# Designing a nanobody against a ParE-like toxin

The target was the ParE-like toxin of a type II ParDE toxin-antitoxin system from Algoriphagus.

Target sequence: MNFEIKEEARRDLLIAFSYYEDASADLGEKFFKAIEVAFAFITKSPESYQVKRGSYREFRIRKFPFLIVYSIDSDSIVVYSVFNTWKNPNKKP

Starting nanobody, numbered sequentially rather than by an antibody scheme: EVQLVESGGGLVQTGDSLRLSCAASGSIDSSDPAAWFRQAPGKQRELVARVFDDGSTQYADFAKVRFTISRDTAKQTVYLQMSSLRPEDTAVYYCAVHYDYDDYWGQGTQVTVSS

In silico complex, binder last:
Amino acid sequence: MNFEIKEEARRDLLIAFSYYEDASADLGEKFFKAIEVAFAFITKSPESYQVKRGSYREFRIRKFPFLIVYSIDSDSIVVYSVFNTWKNPNKKP
Amino acid sequence: EVQLVESGGGLVQTGDSLRLSCAASGSIDSSDPAAWFRQAPGKQRELVARVFDDGSTQYADFAKVRFTISRDTAKQTVYLQMSSLRPEDTAVYYCAVHYDYDDYWGQGTQVTVSS
Repeated sequence: MNFEIKEEARRDLLIAFSYYEDASADLGEKFFKAIEVAFAFITKSPESYQVKRGSYREFRIRKFPFLIVYSIDSDSIVVYSVFNTWKNPNKKP
Repeated sequence: EVQLVESGGGLVQTGDSLRLSCAASGSIDSSDPAAWFRQAPGKQRELVARVFDDGSTQYADFAKVRFTISRDTAKQTVYLQMSSLRPEDTAVYYCAVHYDYDDYWGQGTQVTVSS
């Protein structure tokens, strides 16, 4: 199964990395490592995580208030965004 | 599964201090990110202060001199110490914790600062 990261998601990752590195040394690297683990889980079991709306699925990140929005298109996993759940708190319950 | 309950709000006067508490029912530790947000009437909810996975902190500009976020993991509690309160600080204050994979939010505590 192929794995694709859309441009918006790549930009999300770079912005988040810079944010965490500015907050504390090595925190950006910890964030990227958490993302790598999340991508590995998604790749291993892509249908195990479900979104309530449309065909998009969400994977929540351990230790970081982020989620990965992705879909399964035929034989590909497509990552659309990496969403900061605390950046816009009015969109949370 | 974590439940968060804020307390310590109330009606105070300009210049007063308050300490808000956020009690967690489940296990949290020093590496679980936590934050305080506030929402004034007619405004969007905004960050007040947060503590990151490594224990470092960040404050909104309006808070960085007057407010301090802290926590006591033995008591499963996150604090916001507020001093030199102003009418502009009037809002419902919410705590948040990112435990394991999930975000948890309290129901909020009202802080009202009279002039």

All structures and outcomes described here were computed, not measured.

## Design 1: D32Q and Q58L

Introducing D32Q and Q58L into the starting binder lowered its predicted affinity. D32 in CDR1 had formed a salt bridge with target K63, and Q58 in CDR2 had hydrogen-bonded to target Y19. Glutamine lacks the charge and leucine the polar group for those interactions. The variant could not be placed reliably on the target, and the starting design remained the parent.

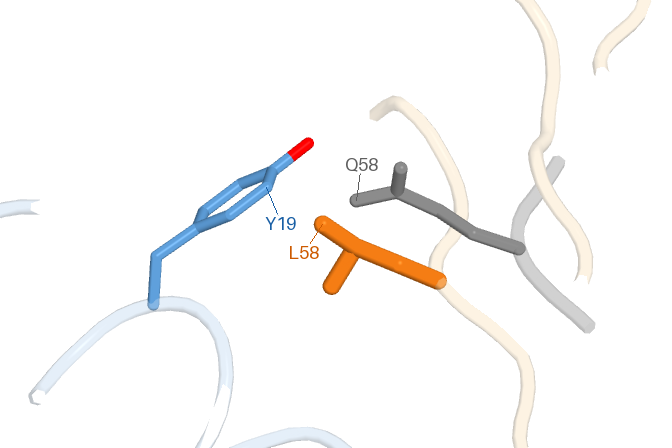
Q58L beside target Y19, with the old side chain in gray, the new one in orange and the target in blue. Here and below, any dashes link polar atoms that lie close in one sampled model; only those that persist from model to model count as bonds in the text.

## Design 2: R50Q

R50Q was a gain for predicted binding. In CDR2, the arginine had hydrogen-bonded to target Y19 and rested against target W86. Glutamine kept the hydrogen bond and lay against Y19 instead. A shorter, neutral side chain may fit better beside these aromatic rings, on a surface already rich in positive charge. This design became the parent.

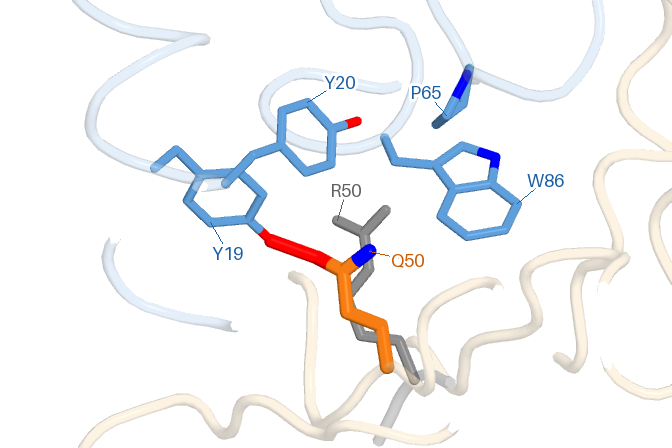
R50Q with target Y19, Y20, P65 and W86.

## Design 3: A35S, S56Y, V97L and D103S

Where A35S, S56Y, V97L and D103S were made, modelled affinity dropped steeply. Binder A35 had sat against target W86, while D103 in CDR3 had hydrogen-bonded to target T85 and W86. Binder S56 and V97 had only grazed the target. Disturbing the surroundings of W86 was a plausible cause, but no dependable binding geometry emerged to test it. The parent was kept.

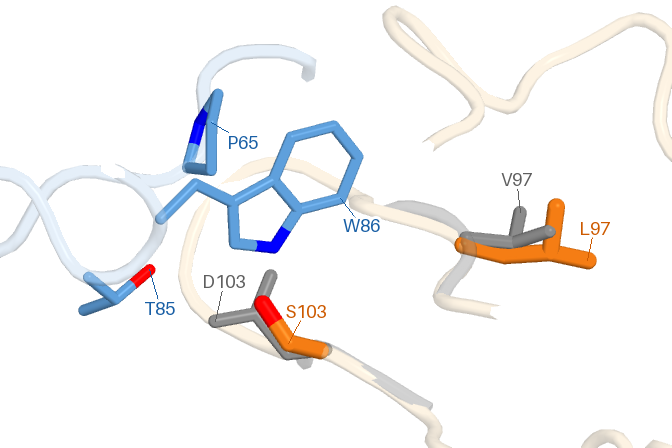
D103S and V97L laid onto the parent's pose, near target P65, T85 and W86.

## Design 4: F52W

F52W rendered the binder less potent in the prediction. The CDR2 phenylalanine had covered Y19, Y20, A23 and L27 on a target helix. Tryptophan kept Y20 and L27 but exchanged the others for target P65 and W86. The binder's D32 salt bridge and Q58 hydrogen bond also disappeared, suggesting that the larger ring shifted the fit. It was not retained.

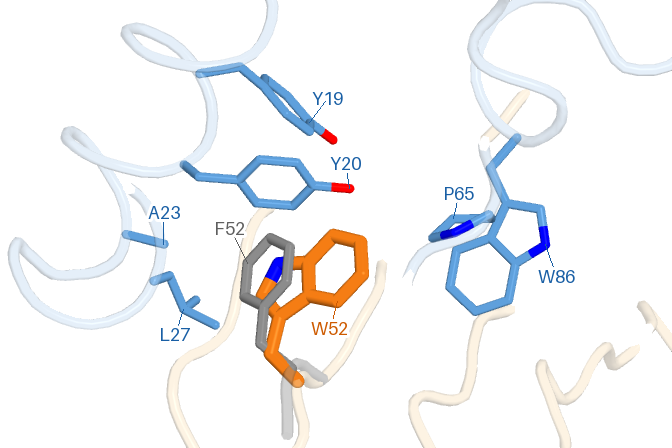
F52W among target Y19, Y20, A23, L27, P65 and W86.

## Design 5: D32Q, Q50A, Q58F and H98W

With D32Q, Q50A, Q58F and H98W introduced, computed affinity fell sharply. These replacements removed the charge that paired with target K63 and both amides that bonded to target Y19. They also put a bulky ring in place of CDR3's H98, which had hydrogen-bonded to the target backbone at I61 and F64. The variant's placement was too uncertain to apportion the loss, and the parent stayed.

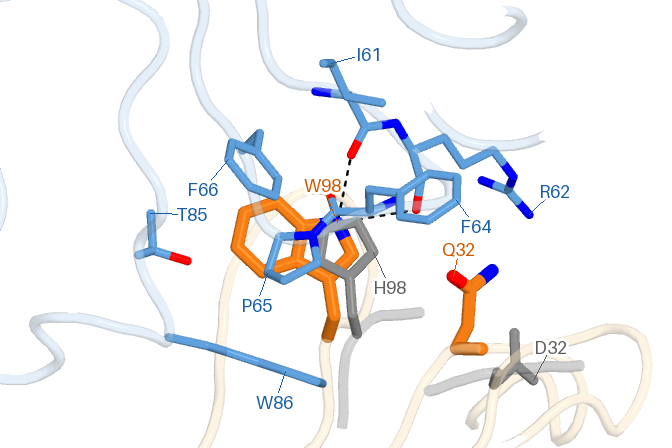
H98W and D32Q with target I61, R62, F64, P65, F66, T85 and W86.

## Design 6: A35W

A35W was expected to weaken the complex greatly. The small methyl group of binder A35 had lain directly against target W86. No reliable complex was obtained with tryptophan, probably because its ring needed space that the target's own tryptophan occupied. Alanine was kept.

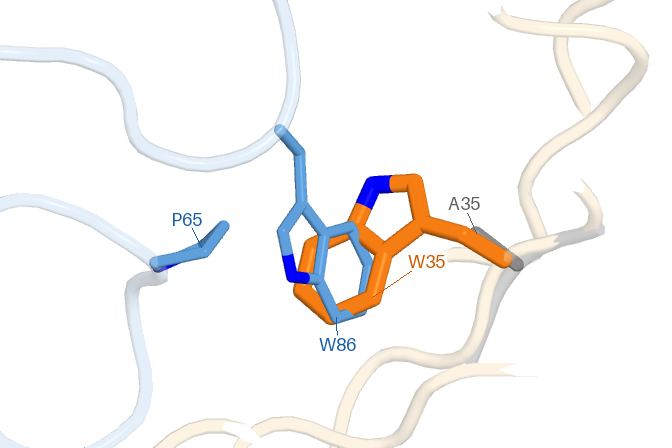
A35W laid onto the parent's pose, beside target P65 and W86.

## Design 7: D32N and A96D

Introducing D32N and A96D greatly lowered predicted affinity. D32N neutralized the partner of target K63, while A96D put a charge where a CDR3 methyl group had touched target W86. Burying a carboxylate against a ring is generally costly, although either replacement could have been responsible. The model found no convincing binding arrangement, and both were discarded.

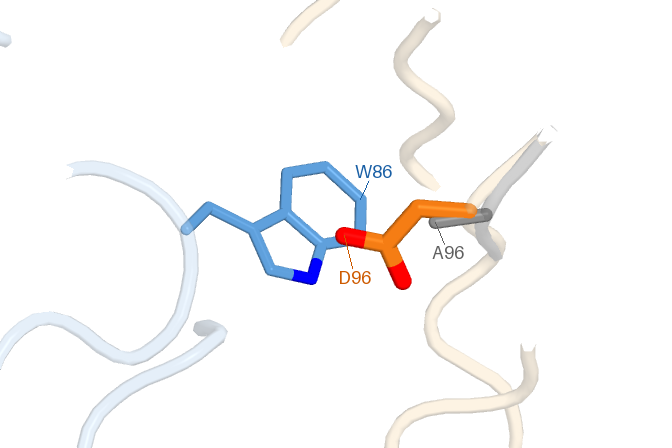
A96D laid onto the parent's pose, beside target W86.

## Design 8: D100P

D100P was a loss for predicted binding. In CDR3, D100 had formed a salt bridge with target R62 and a backbone hydrogen bond with target K63. Proline, which has neither a charge nor a backbone NH, instead leaned on R62 and made a backbone hydrogen bond to target R60. Binder D29 and D32 paired with R62, and D32 left K63. This rearrangement apparently did not compensate, so the parent stood.

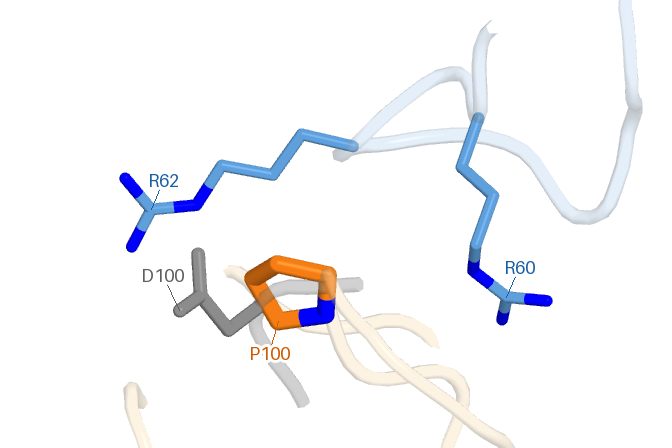
D100P with target R60 and R62, the parent laid onto the new pose.

## Design 9: F52H and Y101L

Where F52H and Y101L were made, modelled affinity climbed markedly. Histidine kept the contacts with target Y19, Y20 and L27, while binder S56 took over the one with A23. Leucine in CDR3 lay against target R60 and R62, as tyrosine had. Binder Q50 gained contact with target W86, though D100 lost its backbone bond to target K63.

The smaller side chains may have let the surfaces settle together, but the contacts did not explain so large a gain or show which replacement mattered. Both passed into the new parent.

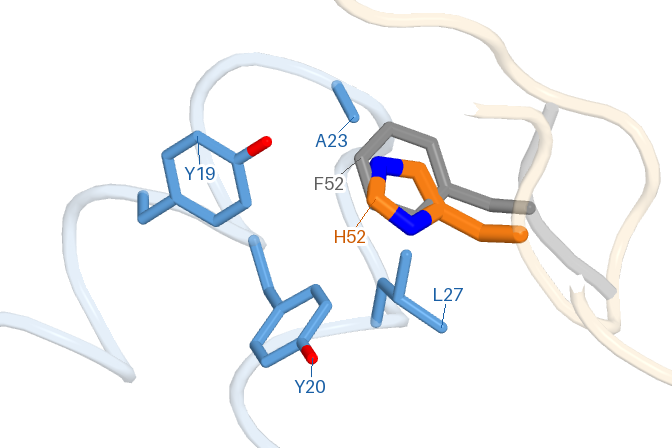
F52H with target Y19, Y20, A23 and L27.

## Design 10: P33I and Q58V

P33I and Q58V rendered the binder much less potent in the model. Isoleucine in CDR1 extended proline's contacts with target K63 and W86 to include F64 and P65. Valine still touched target Y19 and A23 but could not reproduce glutamine's hydrogen bond to the Y19 backbone. Binder Q50 also lost its bond to Y19. These polar losses may have outweighed the added contacts, which included new salt bridges to target K30 and K63. The pair was dropped.

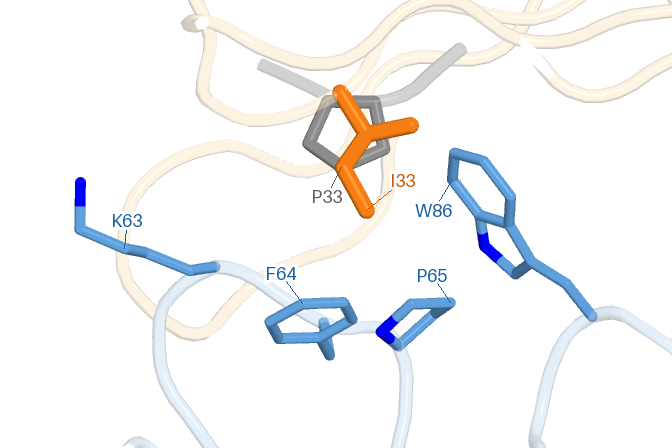
P33I with target K63, F64, P65 and W86.

## Design 11: D102S

With D102S introduced, predicted affinity held about steady. The CDR3 aspartate had formed a salt bridge with target R60, whereas serine made no lasting contact. That bridge apparently contributed little, as is common when water competes for both charges. The parent, with D102, was retained.

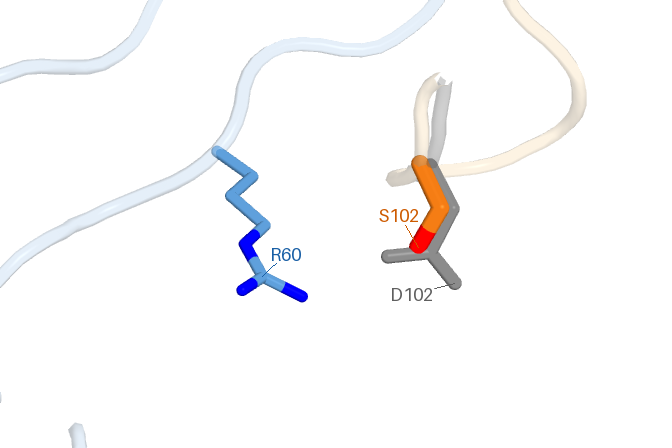
D102S beside target R60.

## Design 12: S31I, P33I, A34M and D54N

S31I, P33I, A34M and D54N were together expected to strengthen the complex. Binder I33 rested on target P65 and W86, a good match for a branched hydrocarbon. I31 gave up serine's hydrogen bonds to target K63, and neither it nor M34 held a persistent contact. In CDR2, N54 kept aspartate's hydrogen bond to target S24 without the charge.

Binder D100 and L101 gained backbone hydrogen bonds, while D32 touched target K63 without its salt bridge. No single replacement could be credited, and all four were carried forward. Since P33I had also appeared in design 10, its presence alone did not decide the outcome.

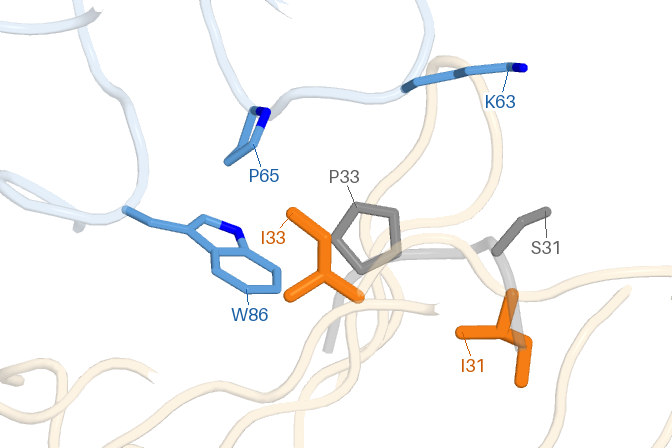
P33I and S31I with target K63, P65 and W86.

## Design 13: I33P and L101G

Introducing I33P and L101G lowered computed affinity. Proline still touched target P65 and W86. Glycine made a backbone hydrogen bond with target R62 but had no side chain to lay along R60 and R62. Lost nonpolar contact and a more flexible CDR3 were plausible costs, although the reversion at position 33 could also have contributed. The parent was unchanged.

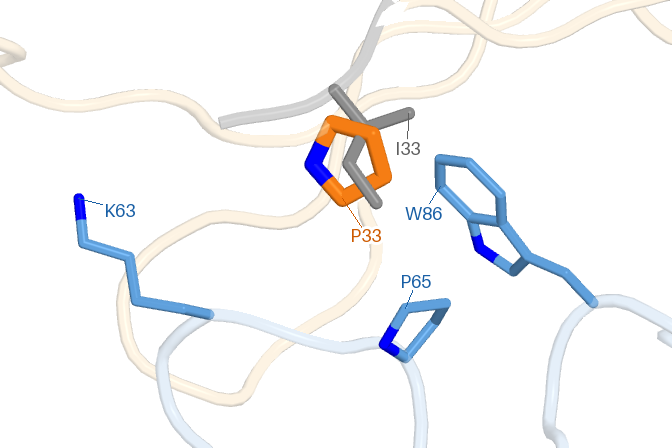
I33P with target K63, P65 and W86.

## Design 14: S56A and Y99K

S56A and Y99K were a gain for predicted binding. In the parent, S56 had only brushed the target helix. Alanine settled against target A23, a natural pairing of small nonpolar groups. Position 99 in CDR3 made no sustained contact as either tyrosine or lysine, so any effect there was probably indirect. Binder D32 regained its salt bridge with target K63, and this design became the parent.

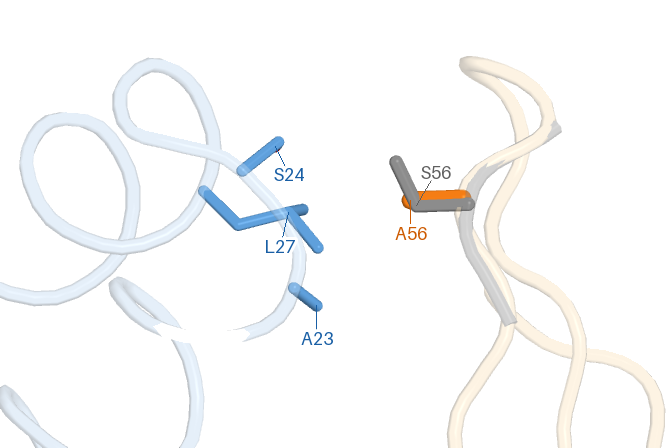
S56A near target A23, S24 and L27.

## Design 15: H52F and H98E

Where H52F and H98E were made, modelled affinity fell a long way. Phenylalanine touched target Y20 and L27 just as histidine had. Glutamate gained a salt bridge to target R60 but lost H98's hydrogen bond to the target F64 backbone, and the binder's D32 salt bridge also broke. A carboxylate cannot donate a hydrogen bond and may have been ill suited to lying against target F64, P65 and W86. Neither replacement was isolated or kept.

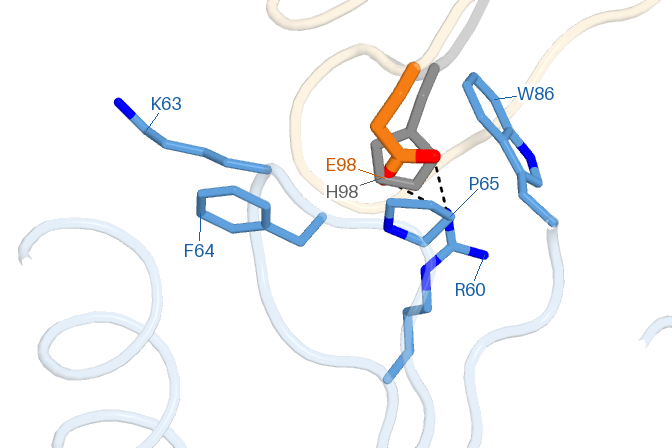
H98E with target R60, K63, F64, P65 and W86.

## Design 16: H52Y and A56S

H52Y and A56S rendered the binder less potent in the prediction. Tyrosine added target A23 to histidine's contacts with Y20 and L27. Serine also touched A23, while binder N54 lost contact with L27. A larger ring crowding the helix, or a hydroxyl facing a methyl group, could have explained the decline. The parent was kept.

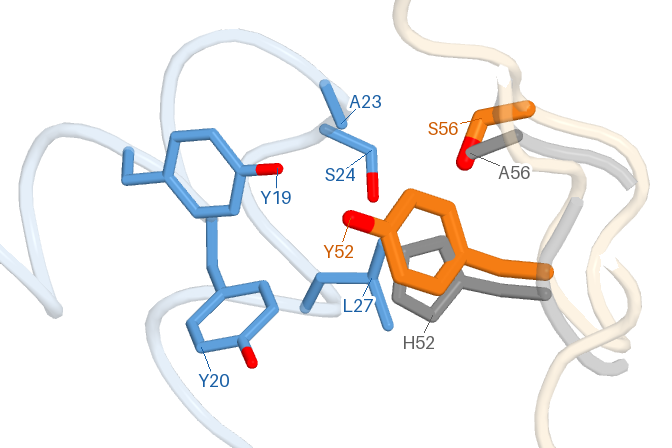
H52Y and A56S with target Y19, Y20, A23, S24 and L27.

## Design 17: I33D, H52L, H98W and L101Y

With I33D, H52L, H98W and L101Y introduced, computed affinity fell heavily. Binder D33 lost target P65 and brought a charge against W86, while L52 lost target Y20. W98 preserved histidine's close contacts but not its hydrogen bond to the target F64 backbone. Y101 added contact with target I61. With losses in all three CDRs, no single cause could be assigned, and the design was set aside.

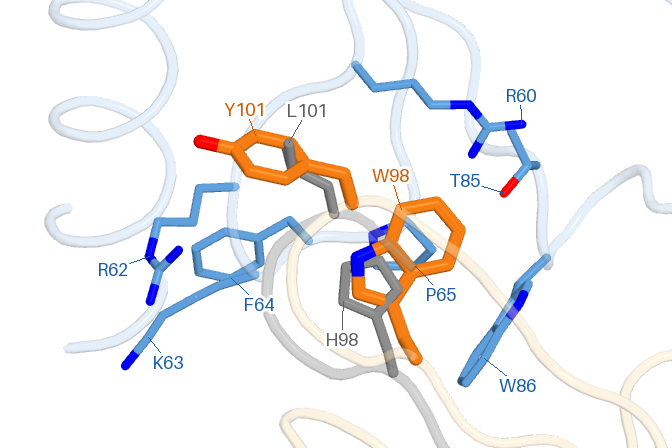
H98W and L101Y with target R60, R62, K63, F64, P65, T85 and W86.

## Design 18: D32L

D32L was expected to weaken the complex substantially. Leucine still lay against target K63 but could not form aspartate's salt bridge, and binder N54 lost contact with target L27. This single replacement showed a preference for aspartate, consistent with designs 1, 5 and 7. Because design 12 had improved without the bridge, aspartate's size or polarity may have mattered too. D32 stayed.

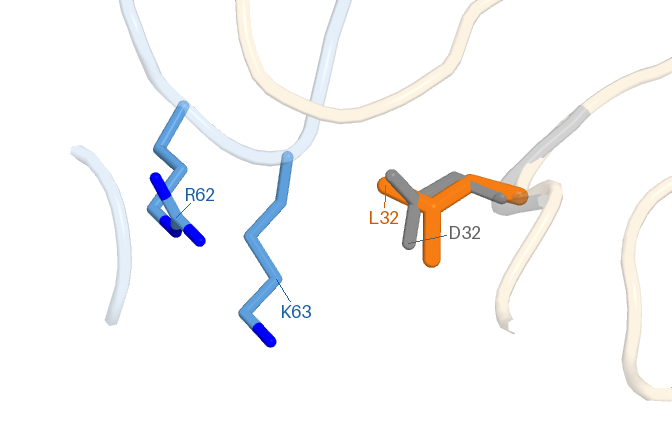
D32L near target R62 and K63.

## Design 19: I28T, Q50R, D53S and N54D

Introducing I28T, Q50R, D53S and N54D greatly lowered predicted affinity. Binder position 28 remained without a stable contact. R50 hydrogen-bonded to target Y19 and Y20 and touched W86, although arginine had been the poorer choice in design 2. S53 lost the salt bridge to target K30, and D54 gave up the hydrogen bond to target S24 while bringing its negative charge close to target D26. A poorer charge match along the helix probably contributed. The parent was retained.

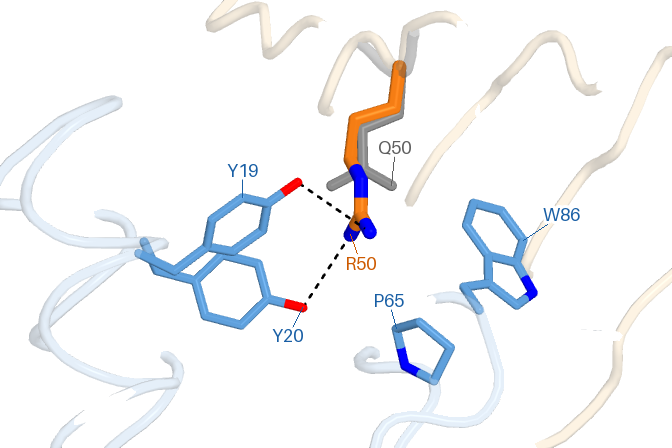
Q50R with target Y19, Y20, P65 and W86.

## The resulting binder

Design 14 was the best overall, with a confidently modelled interface and much stronger predicted binding than the starting nanobody. It carried S31I, P33I, A34M, R50Q, F52H, D54N, S56A, Y99K and Y101L.

Final sequence: EVQLVESGGGLVQTGDSLRLSCAASGSIDSIDIMAWFRQAPGKQRELVAQVHDNGATQYADFAKVRFTISRDTAKQTVYLQMSSLRPEDTAVYYCAVHKDLDDYWGQGTQVTVSS

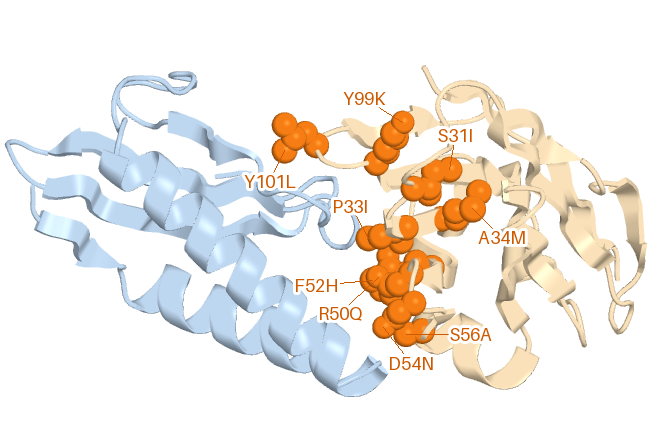
The final complex, with the target in pale blue, the binder in pale orange and side chains that differ from the start as orange spheres.

## What the target wants from a binder

Around target W86 and P65, the predictions favored a close, largely nonpolar fit: small alanines at binder positions 35 and 96, alongside I33 and F37, with D103 hydrogen-bonding to W86. Tryptophan at 35 was strongly disfavored, as were combinations that placed aspartate at 33 or 96.

Along the target loop from R60 to F64, they favored aspartate at binder positions 32 and 100, facing K63 and R62. The best designs also had H98 bonding to the target backbone and L101 lying along the arginines. The salt bridge from binder D102 appeared dispensable.

On the target helix, they favored modest side chains: binder Q50 and Q58 hydrogen-bonding to Y19, H52 against Y20 and L27, and A56 against A23. Binder D53 paired with target K30, while neutral N54 avoided repulsion from target D26.

The changes to avoid were larger rings at binder positions 35, 52 and 98, arginine at 50, proline at 100, and loss of the aspartate at 32 or the amide at 58. The firmest evidence came from single replacements at 32, 35, 50, 52, 100 and 102, while the other preferences were inferred from combined replacements and modelled contacts.